Reshaping a three-helix face against an integrase DNA-binding domain

Let's begin with the surface. The binder covered a patch made of a helix, the edge of some strands and a short loop. The strands offered aromatic rings and exposed backbone, while the helix offered greasy side chains with an acidic residue among them. The target was an integrase DNA-binding domain-containing protein from Alcaligenaceae, and the binder was a 75-residue minibinder. Every structure and every shift in binding described here was computed, and none was checked by experiment.

Target sequence: MGFPTDLKIRTLSSDAKEQLLNDGDGLYLRVRASSKSWLYRYKSGEKQIKIGLGAYPTVTLAMARALTKEANALRAQSIHPQDAR

Starting binder sequence: MSAFRRRLAALEAAATTAEDRDFATFYRNFMRLHSGFGPRFFTRERLRRMERLLPPELRAGFRRAAELFRRDMAQ

Structure prediction before any mutation:
């Protein structure tokens, strides 16, 4: 279940409290009263790691998804069997 | 990390145009990504693909930040 287009994201707002909307694969949109920002979450051991990817609209939906995809691919590479030799 | 934070503070203090602010914003994003994923994220090919996904008006700031961040990582 992914987000709507950039146009629909532009119209999102949360007047009283922060909303955290899930785009999948670890990507979230944090929506506040006057700001929107991207958050990437993943587990490292027992810890949940949260990385801000930047503010909408400077970081677009397409860029946030690309960052997430590249981040997930990089993490998969770091546990490649070659590194275990 | 303090070297990247000092660079970011300098970029933010010097920003006078929308492009300068985009530049600083993308540098901050790279700093955060570096803390989570390390230097393997910042390959030239990966950054080129990401730049091409941006609207044209954002590409200059992104490119500037990527070039500077890769340079700072090499030190």
């Amino acid at each position: 279940m992914g987000f709507p287009t950039d146009l629909k994201i532009r119209t999102l707002s949360s007047d009283a409290k922060e909303q955290l909307l899930n785009d999948g694969d670890g990507l979230y949109l944090r929506v506040r009263a006057s700001s929107k920002s991207w958050l990437y979450r993943y587990k490292s051991g027992e810890k949940q790691i949260k990385i801000g990817l930047g503010a909408y609209p400077t970081v677009t939906l397409a860029m946030a998804r690309a960052l997430t995809k590249e981040a997930n691919a990089l993490r998969a590479q770091s546990i490649h069997p070659q590194d275990a030799r | 990390m303090s070297a990247f934070r000092r660079r970011l503070a300098a970029l933010e203090a010097a920003a006078t145009t929308a492009e300068d602010r985009d530049f600083a914003t993308f540098y901050r994003n790279f700093m955060r990504l570096h803390s989570g994923f390390g230097p393997r994220f910042f390959t030239r090919e990966r950054l080129r693909r990401m730049e091409r996904l941006l609207p044209p008006e954002l590409r200059a700031g992104f490119r500037r930040a990527a070039e500077l961040f890769r340079r700072d990582m090499a030190q």

In the starting model, the binder's helix 2 ran along the target's strands, with F37 set among Y40, Y42, I51, A71, L74 and R75. Binder helix 3 faced the target's helix, where R46 and R49 formed salt bridges with E70 and M50 lay against M63, L67 and E70. This was the first current lead.

Trial 1 combined F26V and F37W, both on binder helix 2. F26 had rested on the target's T58, and F37 held the aromatic cluster just described. Model says the pair greatly weakens the interface with the target, so the current lead stayed. Neither new side chain was placed with confidence. Tryptophan is aromatic too, but larger, and it may have been too big for the space phenylalanine filled.

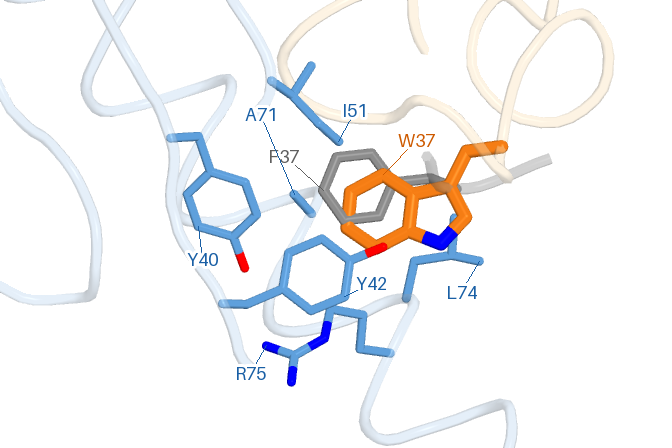
Close-up of F37W laid onto the earlier design's pose, with the old side chain gray, the new one orange, and target residues Y40, Y42, I51, A71, L74 and R75 blue. Here and below, any dashes link polar atoms that lie close in one sampled model; a bond that most other predictions lack is treated as absent in the text.

Trial 2 paired R40Y, in a binder loop, with M50Q on helix 3. R40 had only grazed the target's L74 and D83, while M50 sat against M63, L67 and E70. R40Y with M50Q on the binder: predicted binding far down vs. the running best. The current lead was unchanged, and the model gave no trustworthy placement for either residue. Glutamine's polar end probably suited the greasy M63 and L67 less well than methionine did.

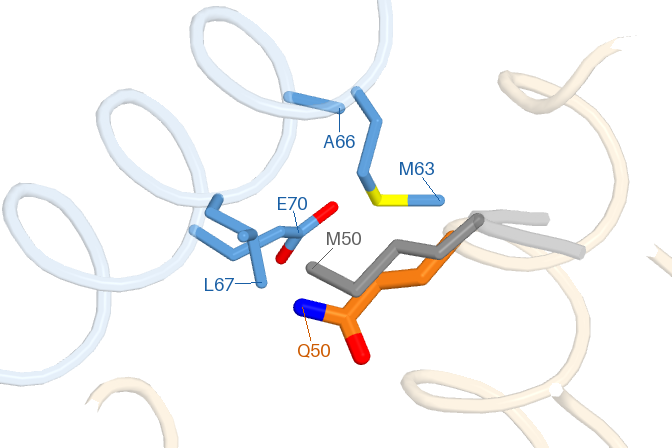
Close-up of M50Q laid onto the earlier design's pose, with target residues M63, A66, L67 and E70.

Trial 3 carried four mutations: R32Y, F37D, R46E and L54I. In the current lead, R32 lay on the target's G52, F37 filled the aromatic cluster, R46 paired with E70, and L54 touched M63. Think of this set as a severe predicted downgrade to binding. The lead held, and the new contacts could not be read reliably. One likely problem was charge, since R46E would set a negative side chain against the target's negative E70.

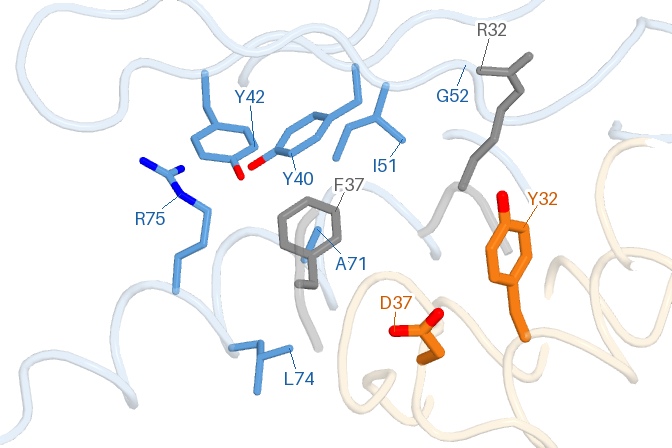
Close-up of F37D and R32Y laid onto the earlier design's pose, with target residues Y40, Y42, I51, G52, A71, L74 and R75.

Trial 4 brought D20E, H34Y and G36A on helix 2, and L58Q on helix 4. D20 and H34 had no lasting contact with the target. G36 gave a backbone hydrogen bond to Y42, and L58 lay on T58. The combination is expected to improve binding, and all four mutations were carried into the new current lead. A36 now touched the target's I51, and the Q58 side chain hydrogen-bonded to the backbone of T58. R40 gained a hydrogen bond to S78, while F26 loosened from T58. Glutamine's polarity may have suited that exposed backbone, though the four effects were not separated.

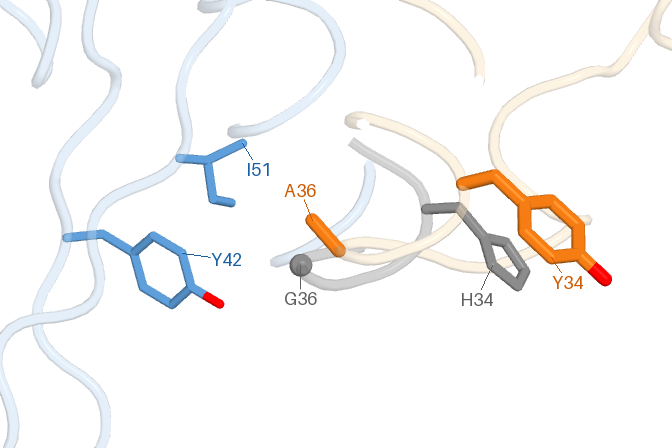
Close-up of G36A and H34Y, with target residues Y42 and I51.

Trial 5 tested R32S, A36M, F37M and M50K. R32 had been close to G52 and G54 without much contact, A36 touched I51, F37 kept its cluster, and M50 lay on M63, L67 and E70. Model says this group severely weakens the interface with the target. The current lead stayed, with no dependable view of the new side chains. Methionine at 37 is greasy but has no ring, which may have mattered beside Y40 and Y42.

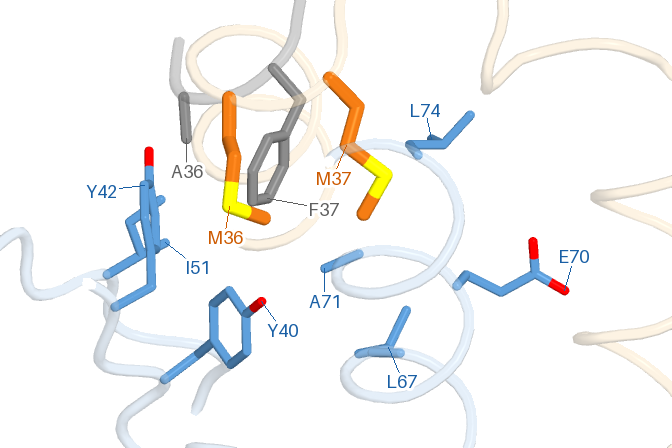
Close-up of F37M and A36M, with target residues Y40, Y42, I51, L67, E70, A71 and L74.

Trial 6 made F26E, N29R and F37Y on helix 2, and L53E on helix 3. F26 was only loosely near T58. N29 lay on the target's L53 and hydrogen-bonded to its backbone, F37 held its cluster, and the binder's own L53 rested on A66. These four on the binder: predicted binding far down vs. the running best. The lead was kept, and the model was unsure where the replacements would go. L53E would turn a charge toward the small, nonpolar A66, a plausible cost.

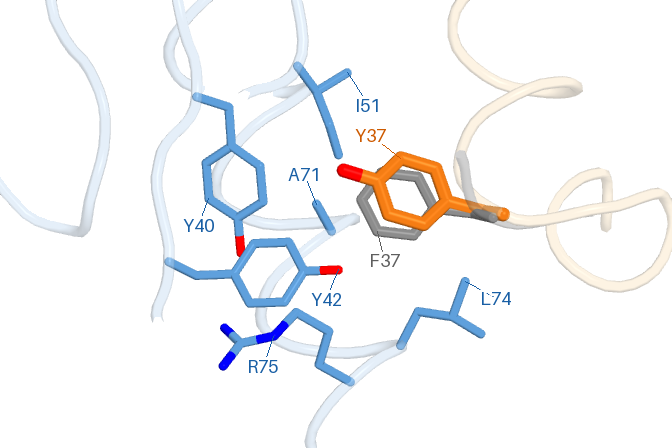
Close-up of F37Y laid onto the earlier design's pose, with target residues Y40, Y42, I51, A71, L74 and R75.

Trial 7 joined R40I and R46H. R40 had touched L74 and hydrogen-bonded to S78, and R46 held its salt bridge with E70. Think of the pair as a predicted downgrade to binding, clear but not drastic; the current lead remained. I40 moved onto the target's I79, H46 kept a hydrogen bond to E70, and the binder's D22 picked up T58. The contacts did not show which mutation was responsible.

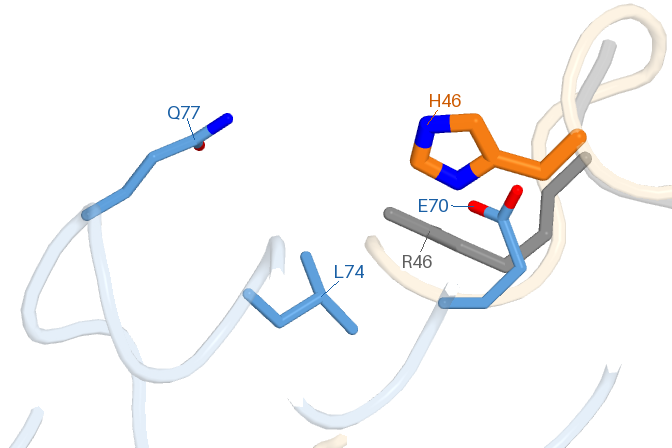
Close-up of R46H, with target residues E70, L74 and Q77.

Trial 8 combined F26M, F37H, R49K and L53H. F26 sat loosely by T58, F37 filled the cluster, R49 formed a salt bridge with E70, and the binder's L53 lay on A66. The set is expected to weaken binding greatly, and the lead did not change. This time the contacts were readable. M26 reached M63, but H37 lost Y40 and I51, K49 was only loosely near E70, and H53 hovered by A62 and K69. R32 gained I51 and the backbone of G52, and D22 gained T58, while M50 lost M63 and Q58 lost its hydrogen bond. Histidine is smaller and more polar than phenylalanine, which probably suited the cluster poorly.

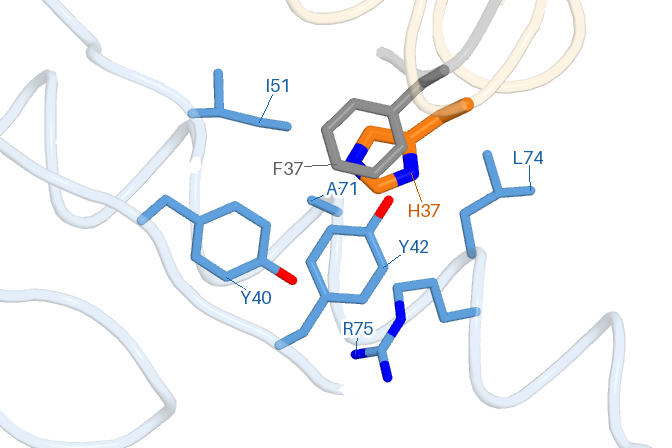
Close-up of F37H, with target residues Y40, Y42, I51, A71, L74 and R75.

Trial 9 tried L33R and R46Q. L33, on helix 2, sat lightly near the target's L53 and L67, and R46 paired with E70. Model says the two together greatly weaken the interface with the target. The lead stood, and neither new residue had a reliable position. L33R would bring a charge up to two greasy leucines, a likely mismatch.

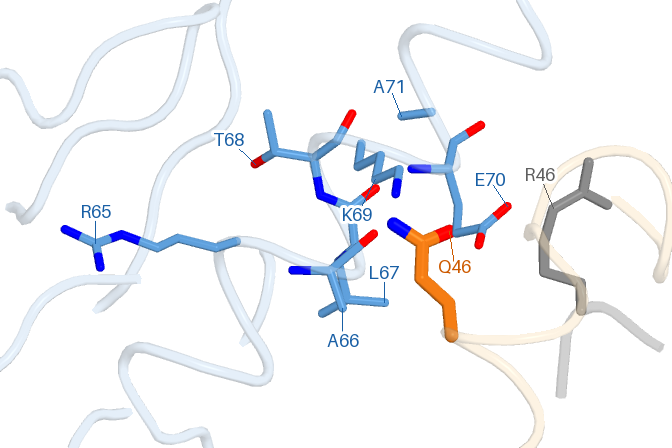
Close-up of R46Q laid onto the earlier design's pose, with target residues R65, A66, L67, T68, K69, E70 and A71.

Trial 10 returned to R46H, now with M50I. R46 had its salt bridge with E70, and M50 touched M63, L67 and E70. R46H with M50I on the binder: predicted binding flat vs. the running best, so the current lead was not replaced. H46 hydrogen-bonded to E70, and I50 kept L67 and E70 but left M63. Elsewhere D22 met T58, F26 met M63, and P55 met A62. Isoleucine is also greasy and of similar size, which may be why position 50 accepted it here.

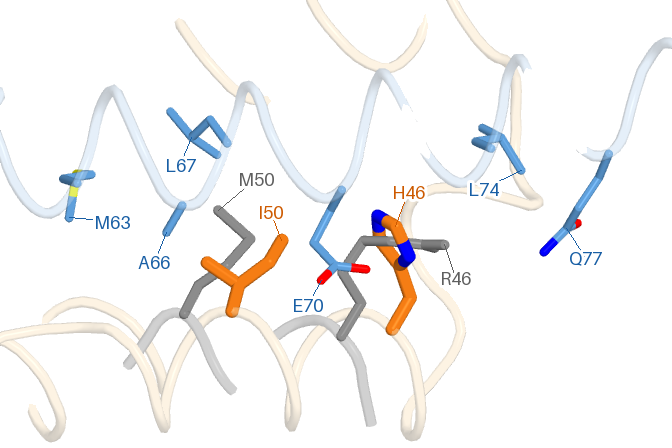
Close-up of M50I and R46H, with target residues M63, A66, L67, E70, L74 and Q77.

Trial 11 held N29Q, L33V, M50F and Q58E. N29 had bonded to the backbone of the target's L53, L33 sat near L53 and L67, M50 lay on M63, L67 and E70, and Q58 bonded to the backbone of T58. Think of this group as a steep predicted downgrade to binding. The current lead stayed, and the model offered no firm contacts for the newcomers. The bulkier ring of M50F is one possible reason, but four changes at once leave the cause open.

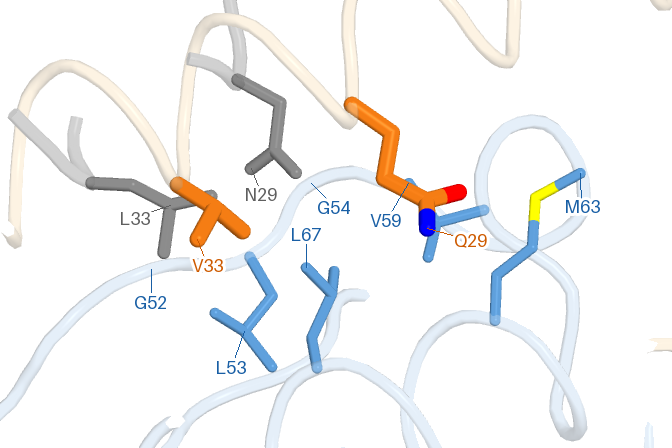
Close-up of N29Q and L33V, with target residues G52, L53, G54, V59, M63 and L67.

Trial 12 paired L54Q, in a loop, with F62M on helix 4. Both old residues had rested on the target's M63. The pair is expected to weaken binding by a clear margin, and the lead was retained. Q54 and M62 both still reached M63, but R40 lost L74 and S78, and M50 lost E70. The polar Q54 was perhaps a poorer neighbor for a greasy methionine.

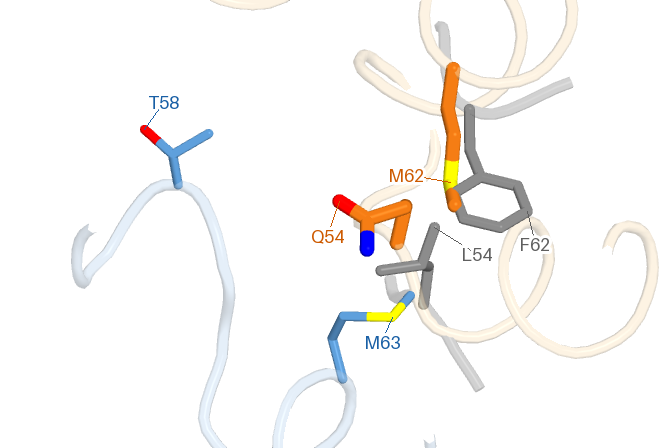
Close-up of L54Q and F62M, with target residues T58 and M63.

Trial 13 made F37D, R40H, R46L and R49Y. F37 held its cluster, R40 touched L74 and S78, and R46 and R49 both formed salt bridges with E70. Model says this set drastically weakens the interface with the target. The lead was unchanged, and the new arrangement stayed unresolved. R46L and R49Y together would remove both positive partners of E70, a probable loss.

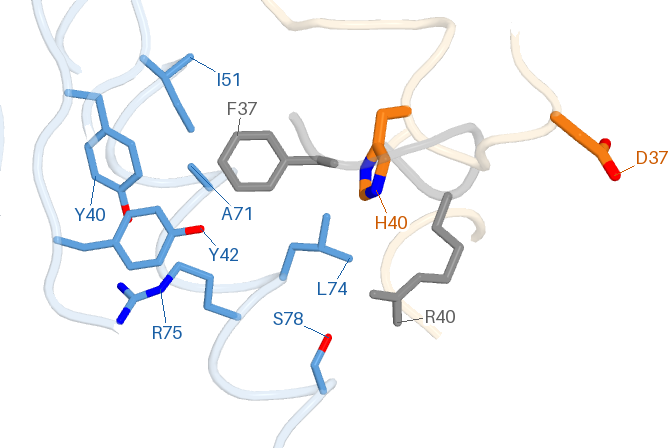
Close-up of F37D and R40H laid onto the earlier design's pose, with target residues Y40, Y42, I51, A71, L74, R75 and S78.

Trial 14 combined A36P, F37D, F41I and M50I. A36 touched I51, F37 held its cluster, F41 in the loop lay on E70 and L74, and M50 covered M63, L67 and E70. These four on the binder: predicted binding far down vs. the running best. The lead remained, again without a believable placement for the new residues. F37D would put a charge among largely greasy and aromatic neighbors, the likeliest fault.

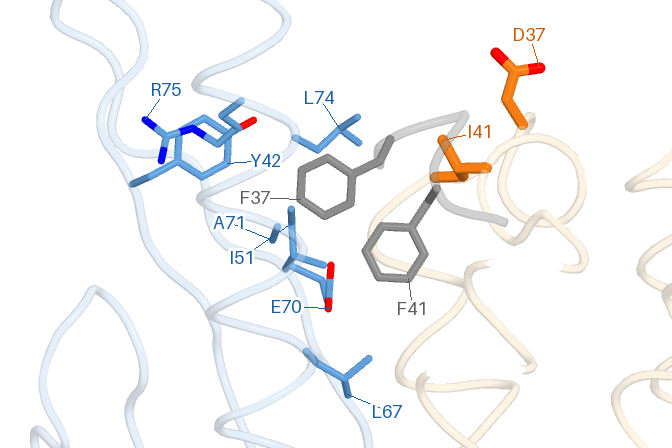
Close-up of F37D and F41I laid onto the earlier design's pose, with target residues Y42, I51, L67, E70, A71, L74 and R75.

Trial 15 tested F26T and F41N. F26 had a loose brush with T58, and F41 lay on E70 and L74. Think of the pair as a heavy predicted downgrade to binding. The current lead stayed, and the model could not settle either side chain. F41N would trade a greasy ring for a small polar group beside L74, which may have cost contact.

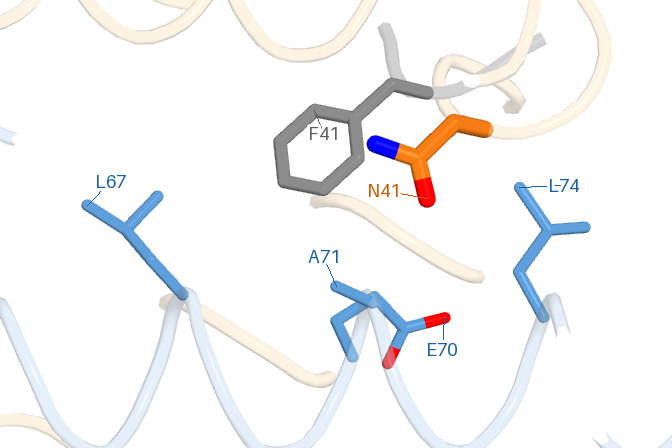
Close-up of F41N, with target residues L67, E70, A71 and L74.

Trial 16 joined F26M and R40E. F26 was still only loosely near T58, while R40 touched L74 and hydrogen-bonded to S78. The pair is expected to improve binding, and both mutations entered the new current lead. M26 now sat lightly near M63, and E40 stayed near L74 without the bond to S78. D22 gained T58, R46 gained L74, and R49 lay closer on E70, but M50 lost M63 and Q58 lost its bond to T58. With gains and losses on both sides, the contacts did not explain the result.

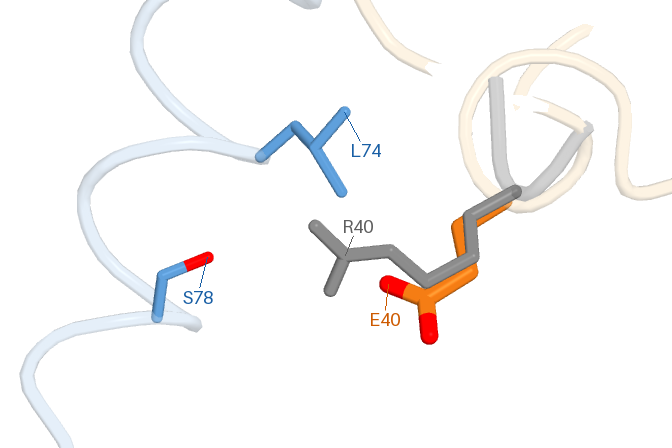
Close-up of R40E, with target residues L74 and S78.

Trial 17 tried A14S on helix 1 and M31V on helix 2. Neither A14 nor M31 had a lasting contact with the target. Model says the pair weakens the interface with the target, by a clear but not extreme amount, so the lead stood. S14 and V31 made no lasting contact either, so nothing at the interface accounted for the drop.

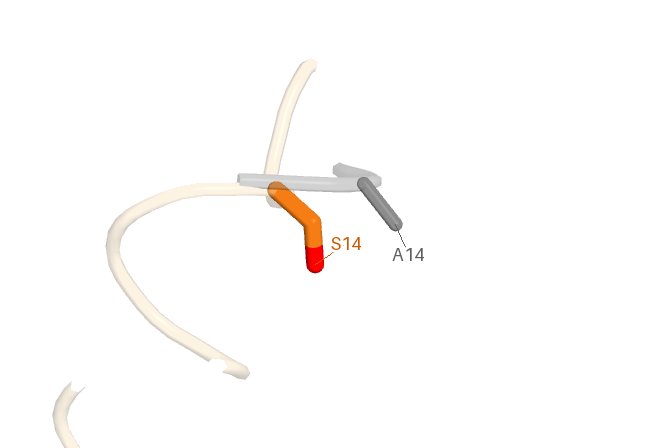
Close-up of A14S, with no target residue close enough to be drawn.

Trial 18 repeated A14S, this time with N29P. A14 was away from the target, and N29 hydrogen-bonded to the backbone of the target's L53. A14S with N29P on the binder: predicted binding up vs. the running best. Both mutations joined the new current lead. P29 lay against the target's L53, L33 also settled on it, and E40 firmed up on L74. Proline's nonpolar side chain may have suited that leucine, though A14S came along and its share is unknown.

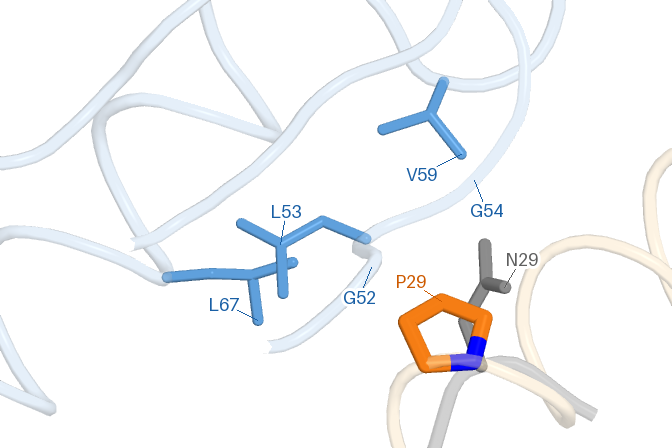
Close-up of N29P, with target residues G52, L53, G54, V59 and L67.

Trial 19 made F37I and F41V. F37 held its usual cluster, and F41 now covered L67, E70, A71 and L74. Think of the pair as a major predicted downgrade to binding; the current lead was kept. I37 held Y42, A71, L74 and R75 but lost Y40 and I51, and V41 touched its neighbors only loosely. F30 gained L67, while M50 lost it. Both replacements were greasy but smaller and without rings, so lost bulk and aromaticity probably hurt.

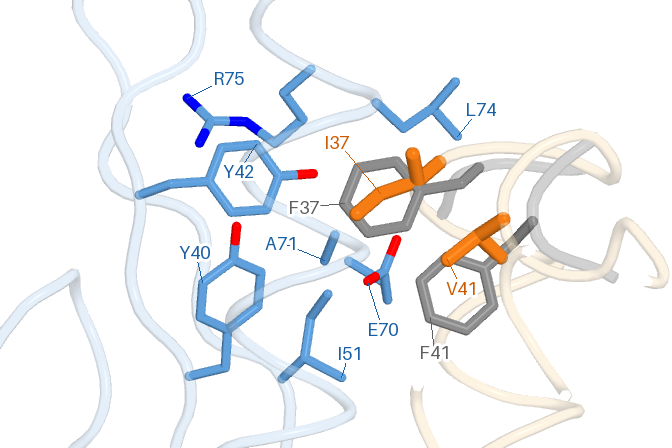
Close-up of F37I and F41V, with target residues Y40, Y42, I51, E70, A71, L74 and R75.

That left the lead from trial 18 as the overall best, predicted to bind far better than the starting design. It carried A14S, D20E, F26M, N29P, H34Y, G36A, R40E and L58Q.

Final binder sequence: MSAFRRRLAALEASATTAEERDFATMYRPFMRLYSAFGPEFFTRERLRRMERLLPPEQRAGFRRAAELFRRDMAQ

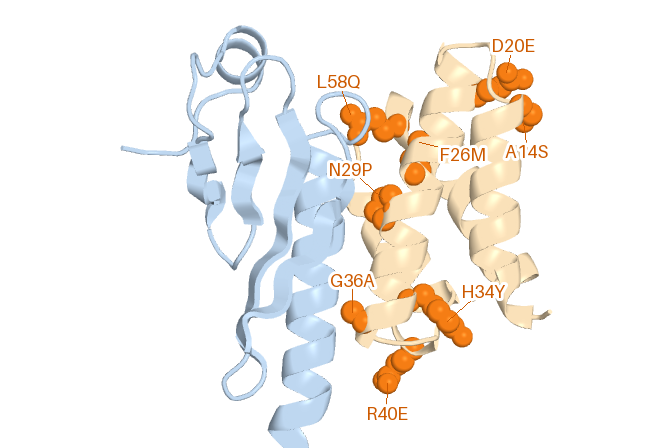
The whole final complex, with the target pale blue, the binder pale orange, and the side chains that differ from the start shown as orange spheres.

So what did this target want from a binder? The predictions favored phenylalanine at binder position 37, among Y40, Y42, I51, A71, L74 and R75. Larger, smaller, polar and charged replacements all appeared in sets that fell far behind, though always with company. Position 41 told a similar story: keep the ring over L67, A71 and L74.

At 46 and 49, positive side chains suited the target's E70. Histidine at 46 was tolerated in one pairing, so arginine there looked favorable rather than essential. Position 50 favored a greasy, flexible or medium-sized side chain; isoleucine held level once, while sets with glutamine, lysine or phenylalanine did poorly. Leucine at 53 and 54 remained the safer choice near A66 and M63.

Around the edge there was more freedom. The best design had a small alanine at 36 by I51, proline at 29 on the target's L53, methionine at 26 by M63, glutamate at 40 by L74, and glutamine at 58, which ended up hydrogen-bonded to T60. Each arrived with other mutations, so none can claim the gain alone. What the predictions advised against was charge or polarity in the greasy center, a negative side chain facing E70, and trimming the two phenylalanines. And trial 17 left a caution: a mutation far from the target can still come with a predicted loss that the contacts do not explain.